Side-chain choices for a nanobody against malonate decarboxylase acyl carrier protein

A small protein whose surface mixes strands, loops and helices poses several chemical problems at once. A binder has to cover nonpolar atoms, accommodate nearby charges and replace the hydrogen bonds that buried polar groups once made with water. Here the target was malonate decarboxylase acyl carrier protein, and the binder was a nanobody with three binding loops, CDR1 to CDR3. All structures and effects on binding were computed rather than measured.

Target sequence: MEILNFQFPSSKVKARRAHVGVVGSGDLEILMEPSIDDATHVTIQTSVTGFGDTWKAVLERFLGQHPEAASIEINDFGATPGTVALRLQQAVEESQS

Starting nanobody: EVQLVESGGGVVQPGGSLRLSCAASGFTFSNYSMYWYRQAAGIERELIASIFTGGGTSYVDSVKGRFTISRDNSENTMYLQMNSLRAEDTGLYYCAAMLVSYDTNDKAYWGQGTLVTVSS

Backbone model:
């Protein structure tokens, strides 16, 4: 099990709360909350080690479209990059509804 | 020694254009996401544009469609093309570099700023 922490700059607009996904093999759970500061914080707990650069790339692509300040907690059990992108987008859509 | 040096600021009329540059040295430029912030008098510094190591960009709503961030990794330089400038764009513009790495503490480097004044 690996824990990864990222911090990214954000706009001053706060993200809204969302909770998506499931804790199960090949999937992930995402909790998104408004950030307490003007930065986006991402904490990832993953069952698969050695994919930090892959996580960075997925997160950068996501944040390029969603600069709102968020605190994001991800619990991953071996999701593919495609599934990660899907769940992140789902979290944004739920936070905006 | 890490340095970020902004240039290209000046006085311009509303509707005009400016191109800001941020020249970087002292670190591996291609490993850092780059950012433009601005600070108007009496207001906290605010993020306005981002460009990530992979080339993706992000903009806040107030500049979207008018400003374009870009980078040239071979020249260790980031740019901000500012078009259709408005009085509310007046302020001190800073570049910032932040390491995007899961294995290191946050490292942030800031420039000294370049002043942009939009007035008729």
């Amino acid at each position: 099990m690996e824990i990864l922490n990222f911090q990214f700059p954000s706009s001053k607009v706060k993200a809204r709360r969302a909770h998506v996904g499931v804790v199960g093999s090949g999937d992930l759970e995402i909790l998104m909350e408004p950030s307490i500061d003007d930065a986006t914080h991402v904490t990832i707990q993953t069952s698969v080690t050695g994919f930090g650069d892959t996580w960075k790339a997925v997160l950068e692509r996501f944040l390029g479209q969603h600069p709102e300040a968020a605190s994001i907690e991800i619990n991953d059990f071996g999701a593919t990059p495609g599934t990660v992108a899907l769940r992140l987008q789902q979290a944004v859509e739920e936070s905006q509804s | 020694e890490v340095q970020l040096v902004e240039s290209g600021g000046g006085v311009v009329q509303p509707g005009g254009s400016l191109r800001l540059s941020c020249a970087a040295s002292g670190f591996t430029f291609s490993n850092y996401s780059m950012y433009w912030y601005r600070q108007a008098a009496g207001i906290e510094r605010e993020l306005i544009a981002s460009i990530f190591t992979g080339g993706g960009t992000s903009y806040v709503d107030s500049v979207k469609g008018r400003f374009t961030i870009s980078r040239d990794n071979s020249e260790n330089t980031m740019y901000l093309q500012m078009n259709s400038l408005r009085a509310e764009d007046t302020g001190l513009y800073y570049c910032a570099a932040m390491l995007v790495s899961y294995d290191t503490n946050d490292k942030a480097y800031w420039g000294q700023g370049t002043l942009v004044t939009v007035s008729s």

Residues are numbered sequentially along each chain, without an antibody numbering scheme. Each variant was made from, and compared with, the current lead, meaning the best design up to that point. The first lead was the starting nanobody, which could not be placed reliably on the target.

The first substitution was F to M at position 52 in CDR2, replacing an aromatic ring whose contacts were unknown with a flexible chain. The verdict was a predicted loss. The variant had no dependable pose either, so no contact could explain the result.

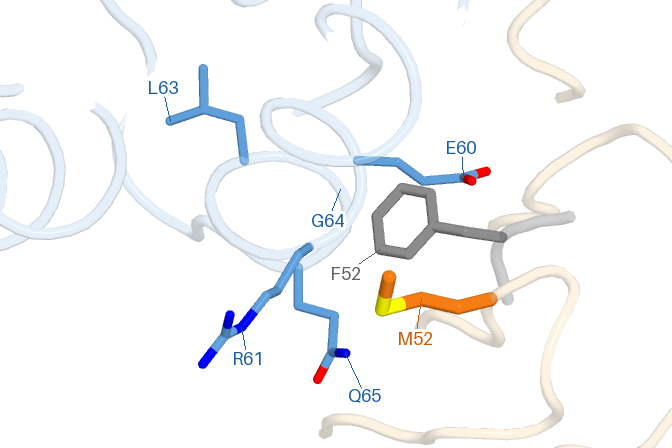
F to M at position 52, with the old side chain in gray, the new one in orange and target residues E60, R61, L63, G64 and Q65 in blue. In every panel, a dashed line is a polar contact in that particular model; some don't hold up in repeat predictions, and the text doesn't count them.

D to Y at position 106 exchanged a CDR3 acid, with no assignable partner, for a large aromatic group: a worse binder, by prediction. Its placement remained uncertain, leaving the cause open.

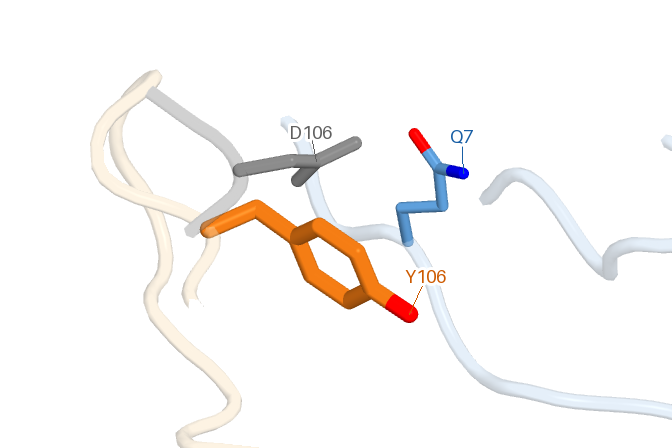
D to Y at position 106, with target residue Q7.

Y to D at position 102 made the opposite exchange in the same loop, again without known contacts. The sequence containing it was predicted to bind more loosely. Losing aromatic surface may have mattered, but there was no trustworthy structure to confirm this.

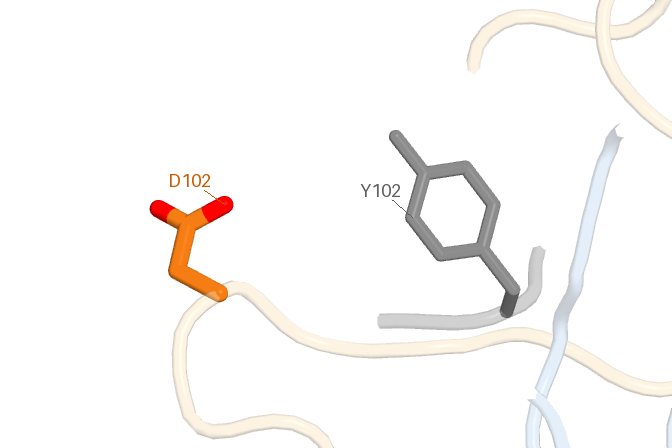
Y to D at position 102, with the old binder laid onto the new pose and no target residue close enough to draw.

V to W at position 100 greatly enlarged a CDR3 side chain whose surroundings were unresolved. This variant bound the target worse in the model, and its orientation was too uncertain to show why.

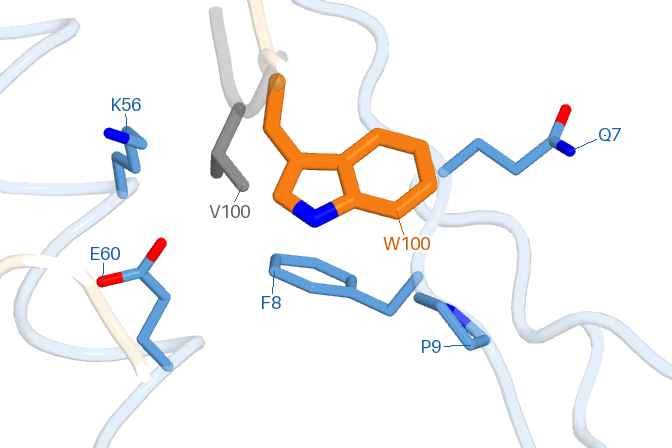
V to W at position 100, with target residues Q7, F8, P9, K56 and E60.

M to L at position 98 put a branched hydrophobic residue in place of an unbranched one, at another CDR3 site without established contacts. Introducing it lowered predicted binding. The exchange was chemically mild, and no reliable pose emerged to account for its cost.

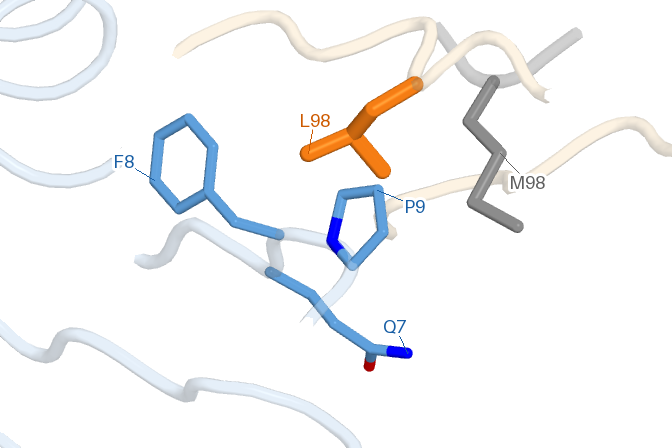
M to L at position 98, with target residues Q7, F8 and P9.

T to Y at position 53 added bulk to CDR2, where the threonine's partners were likewise unknown. The variant was computed to be a weaker binder than the current lead. It too lacked a settled placement, and the starting sequence remained the lead.

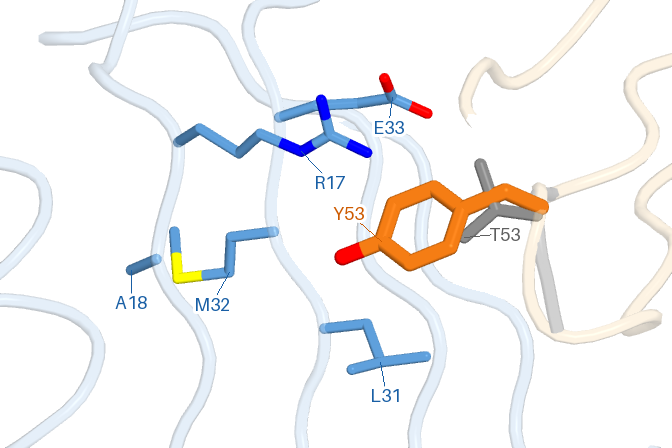
T to Y at position 53, with the old binder laid onto the new pose and target residues R17, A18, L31, M32 and E33.

G to I at position 56 gave a branched hydrocarbon side chain to a CDR2 position that had no side chain and no defined contacts. The verdict was a large predicted gain, and this variant became the lead. The complex now had a credible pose, with the binder's I56 resting against R61 in a target helix. Arginine has a nonpolar stem beneath its charged tip, which probably suited isoleucine. Replacing glycine may also have stiffened the loop.

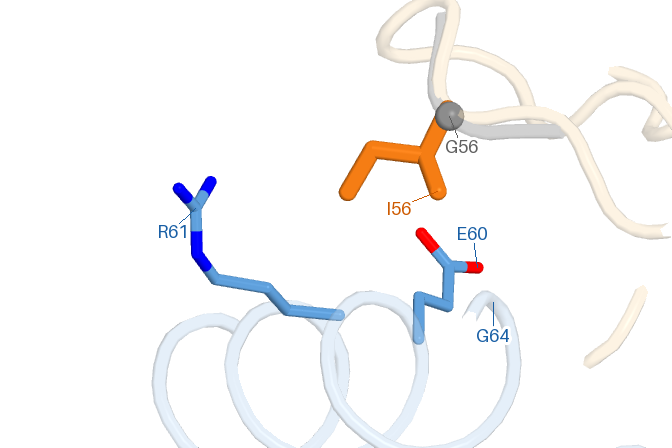
G to I at position 56, with target residues E60, R61 and G64.

Y to P at position 35 removed a CDR1 aromatic ring that lay against the target's loop residue P9: a poorer binder in the calculation. Proline still touched P9, but other contacts shifted. The binder's S33 met target P9, its F52 met target F8, and its L47 moved from P9 to target S11. Binder E46 left target K12, while binder E44 drew away from the similarly charged target D38. A smaller contact surface or proline's backbone constraint could have outweighed any benefit from this rearrangement.

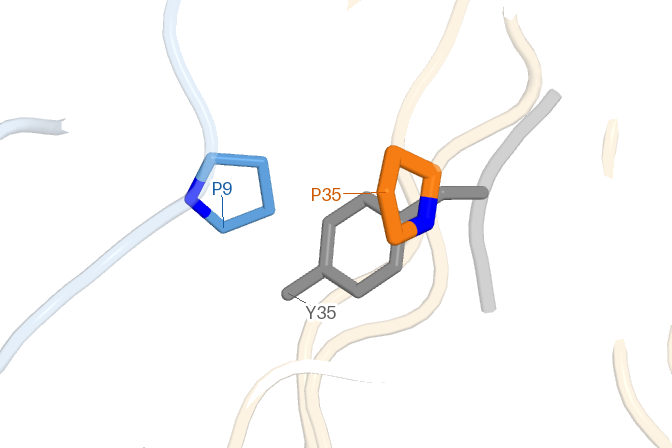
Y to P at position 35, with target residue P9.

F to N at position 52 put a small amide where a phenyl ring had leaned on the target's helical E60. This sequence was expected to bind far more loosely, and it could no longer be positioned with confidence. Together with the methionine result, this suggested that a broad, rigid ring was useful here, perhaps to cover the carbon portion of the glutamate.

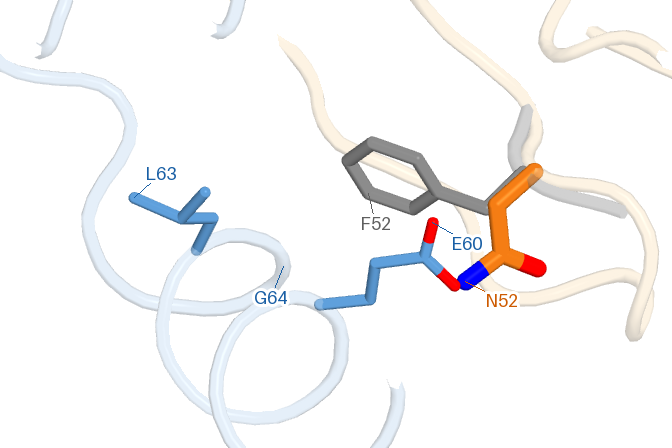
F to N at position 52, with the variant laid onto the earlier design's pose and target residues E60, L63 and G64.

S to Q at position 58 lengthened a CDR2 residue that hydrogen-bonded to the backbone of target L63 and G64 and sat against G64. The variant was predicted to bind about as well as the current lead and was not carried forward. Glutamine kept the L63 bond and the G64 packing, lost the G64 bond and reached target P67. The added contact may have offset the lost one.

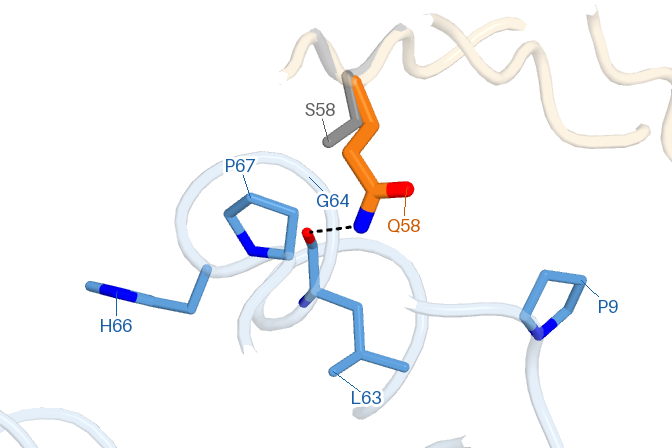
S to Q at position 58, with target residues P9, L63, G64, H66 and P67.

Y to N at position 35 replaced the ring against target P9 with a short polar group. Introducing it reduced modelled binding. Asparagine retained contact with P9, and the binder's V100 gained packing against target K56. Aromatic faces stack well on proline rings, an interaction that an amide probably could not match.

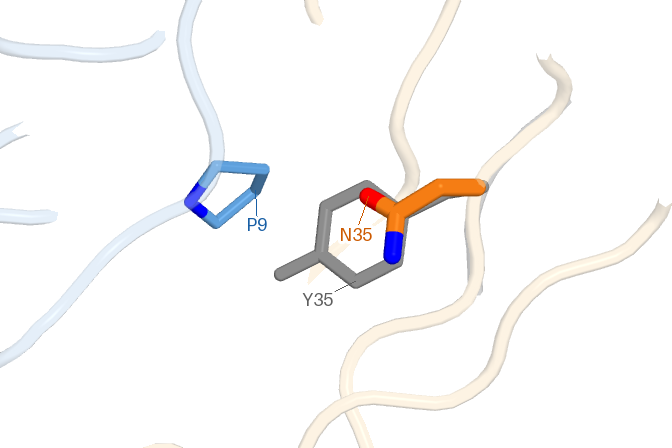
Y to N at position 35, with target residue P9.

S to N at position 58 placed a shorter amide than glutamine at the serine site bonded to target L63 and G64. This variant was a far weaker predicted binder than the current lead. Like glutamine, asparagine kept the L63 bond and G64 packing while losing the G64 bond, but it did not reach target P67. An uncompensated loss was plausible, although the contacts alone did not explain so large a drop.

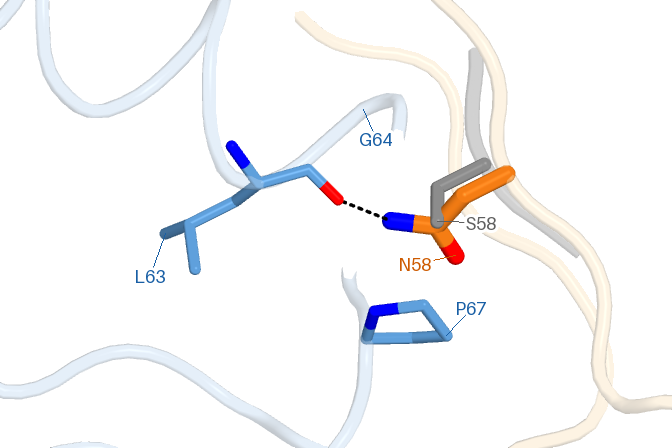
S to N at position 58, with target residues L63, G64 and P67.

T to G at position 104 removed a CDR3 side chain that made no consistent contact with the target. The verdict was a computed gain, and G104 joined I56 in the lead. Glycine had no lasting contact either, but the binder's nearby Y102 now pressed against target D53. The effect was probably indirect, since glycine permits backbone angles that could have let the loop settle closer.

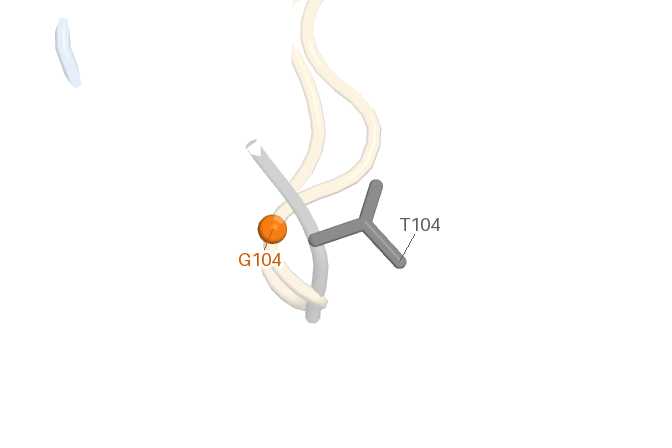
T to G at position 104, with no target residue close enough to draw.

Y to V at position 35 exchanged the ring on target P9 for a compact hydrophobic group: a much worse binder, as modelled. Valine still touched P9, just as proline and asparagine had. All three results pointed to the size and flat face of tyrosine as more important than merely making contact.

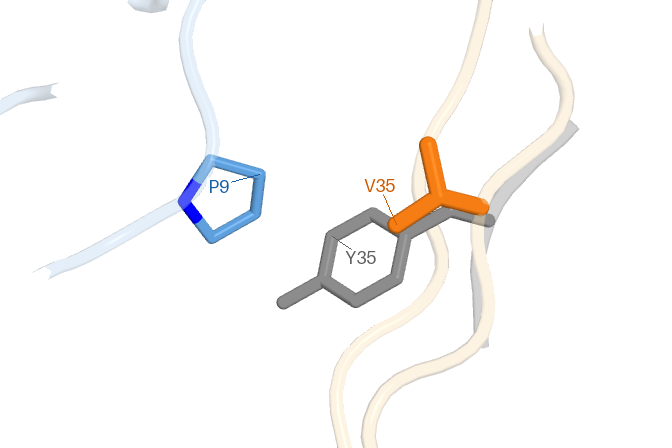
Y to V at position 35, with target residue P9.

S to D at position 58 brought a negative charge to a site where, in the current lead, serine bonded to the backbone of target L63 and lay against G64. The resulting sequence was predicted to bind much more loosely, and its pose became uncertain. Serine can donate a hydrogen bond to a backbone carbonyl, whereas charged aspartate cannot and may have been repelled.

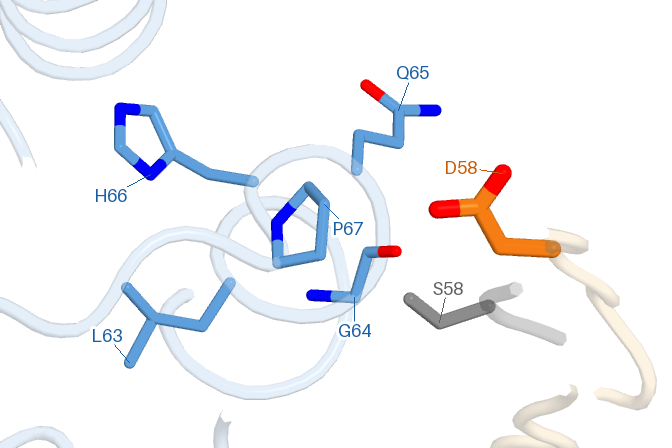
S to D at position 58, with target residues L63, G64, Q65, H66 and P67.

V to Y at position 100 enlarged a residue that packed against target F8 and hydrogen-bonded through its own backbone to target K56. The variant bound far worse in the prediction. Tyrosine touched target Q7, F8 and K56, but the hydrogen bond disappeared. Given the earlier tryptophan result, a large ring probably displaced the loop, despite reaching more of the target.

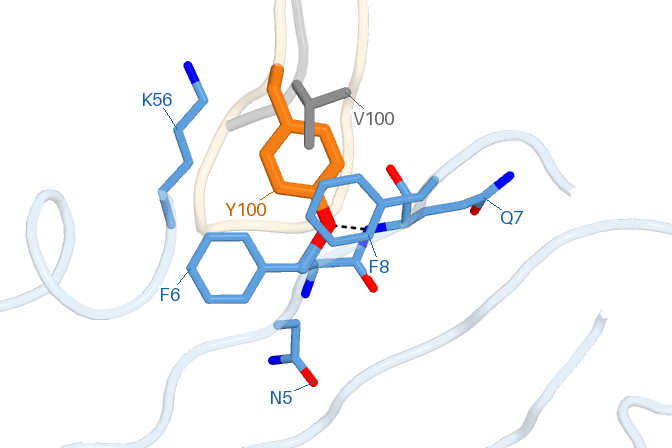
V to Y at position 100, with target residues N5, F6, Q7, F8 and K56.

D to N at position 106 neutralized, with little change in shape, a side chain that only grazed target Q7. Introducing it raised predicted binding, and the variant became the lead. The binder's N106 hydrogen-bonded to the backbone of Q7, its D103 and G104 formed backbone-to-backbone bonds with target N5, and its V100 packed against target K56. The amide supplied a donor that aspartate lacked, which likely helped align CDR3 along the target's strand. The earlier tyrosine result suggested that removing the charge was not enough by itself.

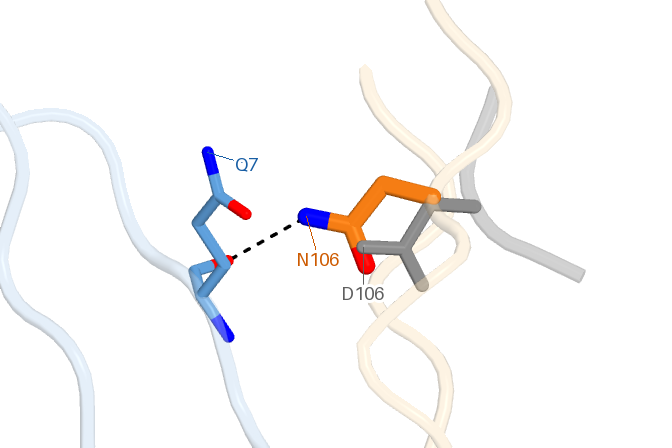
D to N at position 106, with target residue Q7.

The best design overall combined G to I at position 56, T to G at position 104 and D to N at position 106. It was predicted to bind far better than the start, with a confidently modelled interface.

Final sequence: EVQLVESGGGVVQPGGSLRLSCAASGFTFSNYSMYWYRQAAGIERELIASIFTGGITSYVDSVKGRFTISRDNSENTMYLQMNSLRAEDTGLYYCAAMLVSYDGNNKAYWGQGTLVTVSS

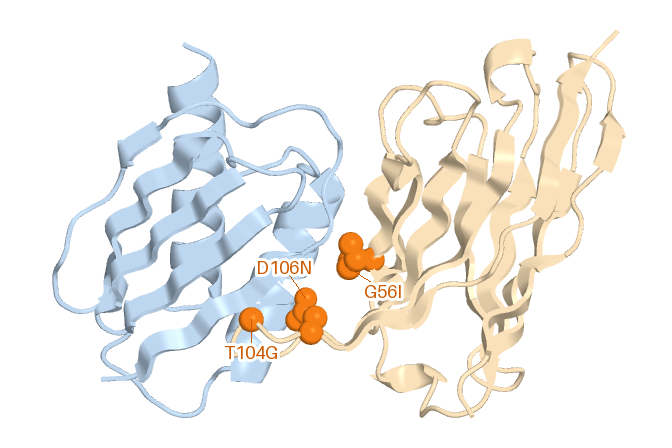
The whole final complex, with the target in pale blue, the binder in pale orange and the side chains that differ from the start as orange spheres.

Along the target's strand, the predictions favored a CDR3 able to make backbone hydrogen bonds, with glycine at binder position 104, a small neutral amide at 106 and compact valine at 100 against target F8 and K56. The binder's Y102 spanned strand and helix, touching target L4, F6, G52 and D53 and hydrogen-bonding to N5 and D53. Further along the helix, they favored an aromatic ring at binder position 52 against target E60, a branched hydrophobic residue at 56 against target R61, and serine at 58 for the backbone of target L63 and G64, with glutamine tolerated.

At the target's loop, the predictions favored tyrosine at binder position 35, which shared target P9 with the binder's L47 and M98. The nanobody framework added contacts that no substitution tested, including V60 against target S11 and a salt bridge from E44 to target K12. The choices to avoid, on these predictions, were giving up the aromatic rings at binder positions 35, 52 or 102, adding large rings at 53, 100 or 106, placing leucine at 98, and placing asparagine or aspartate at 58.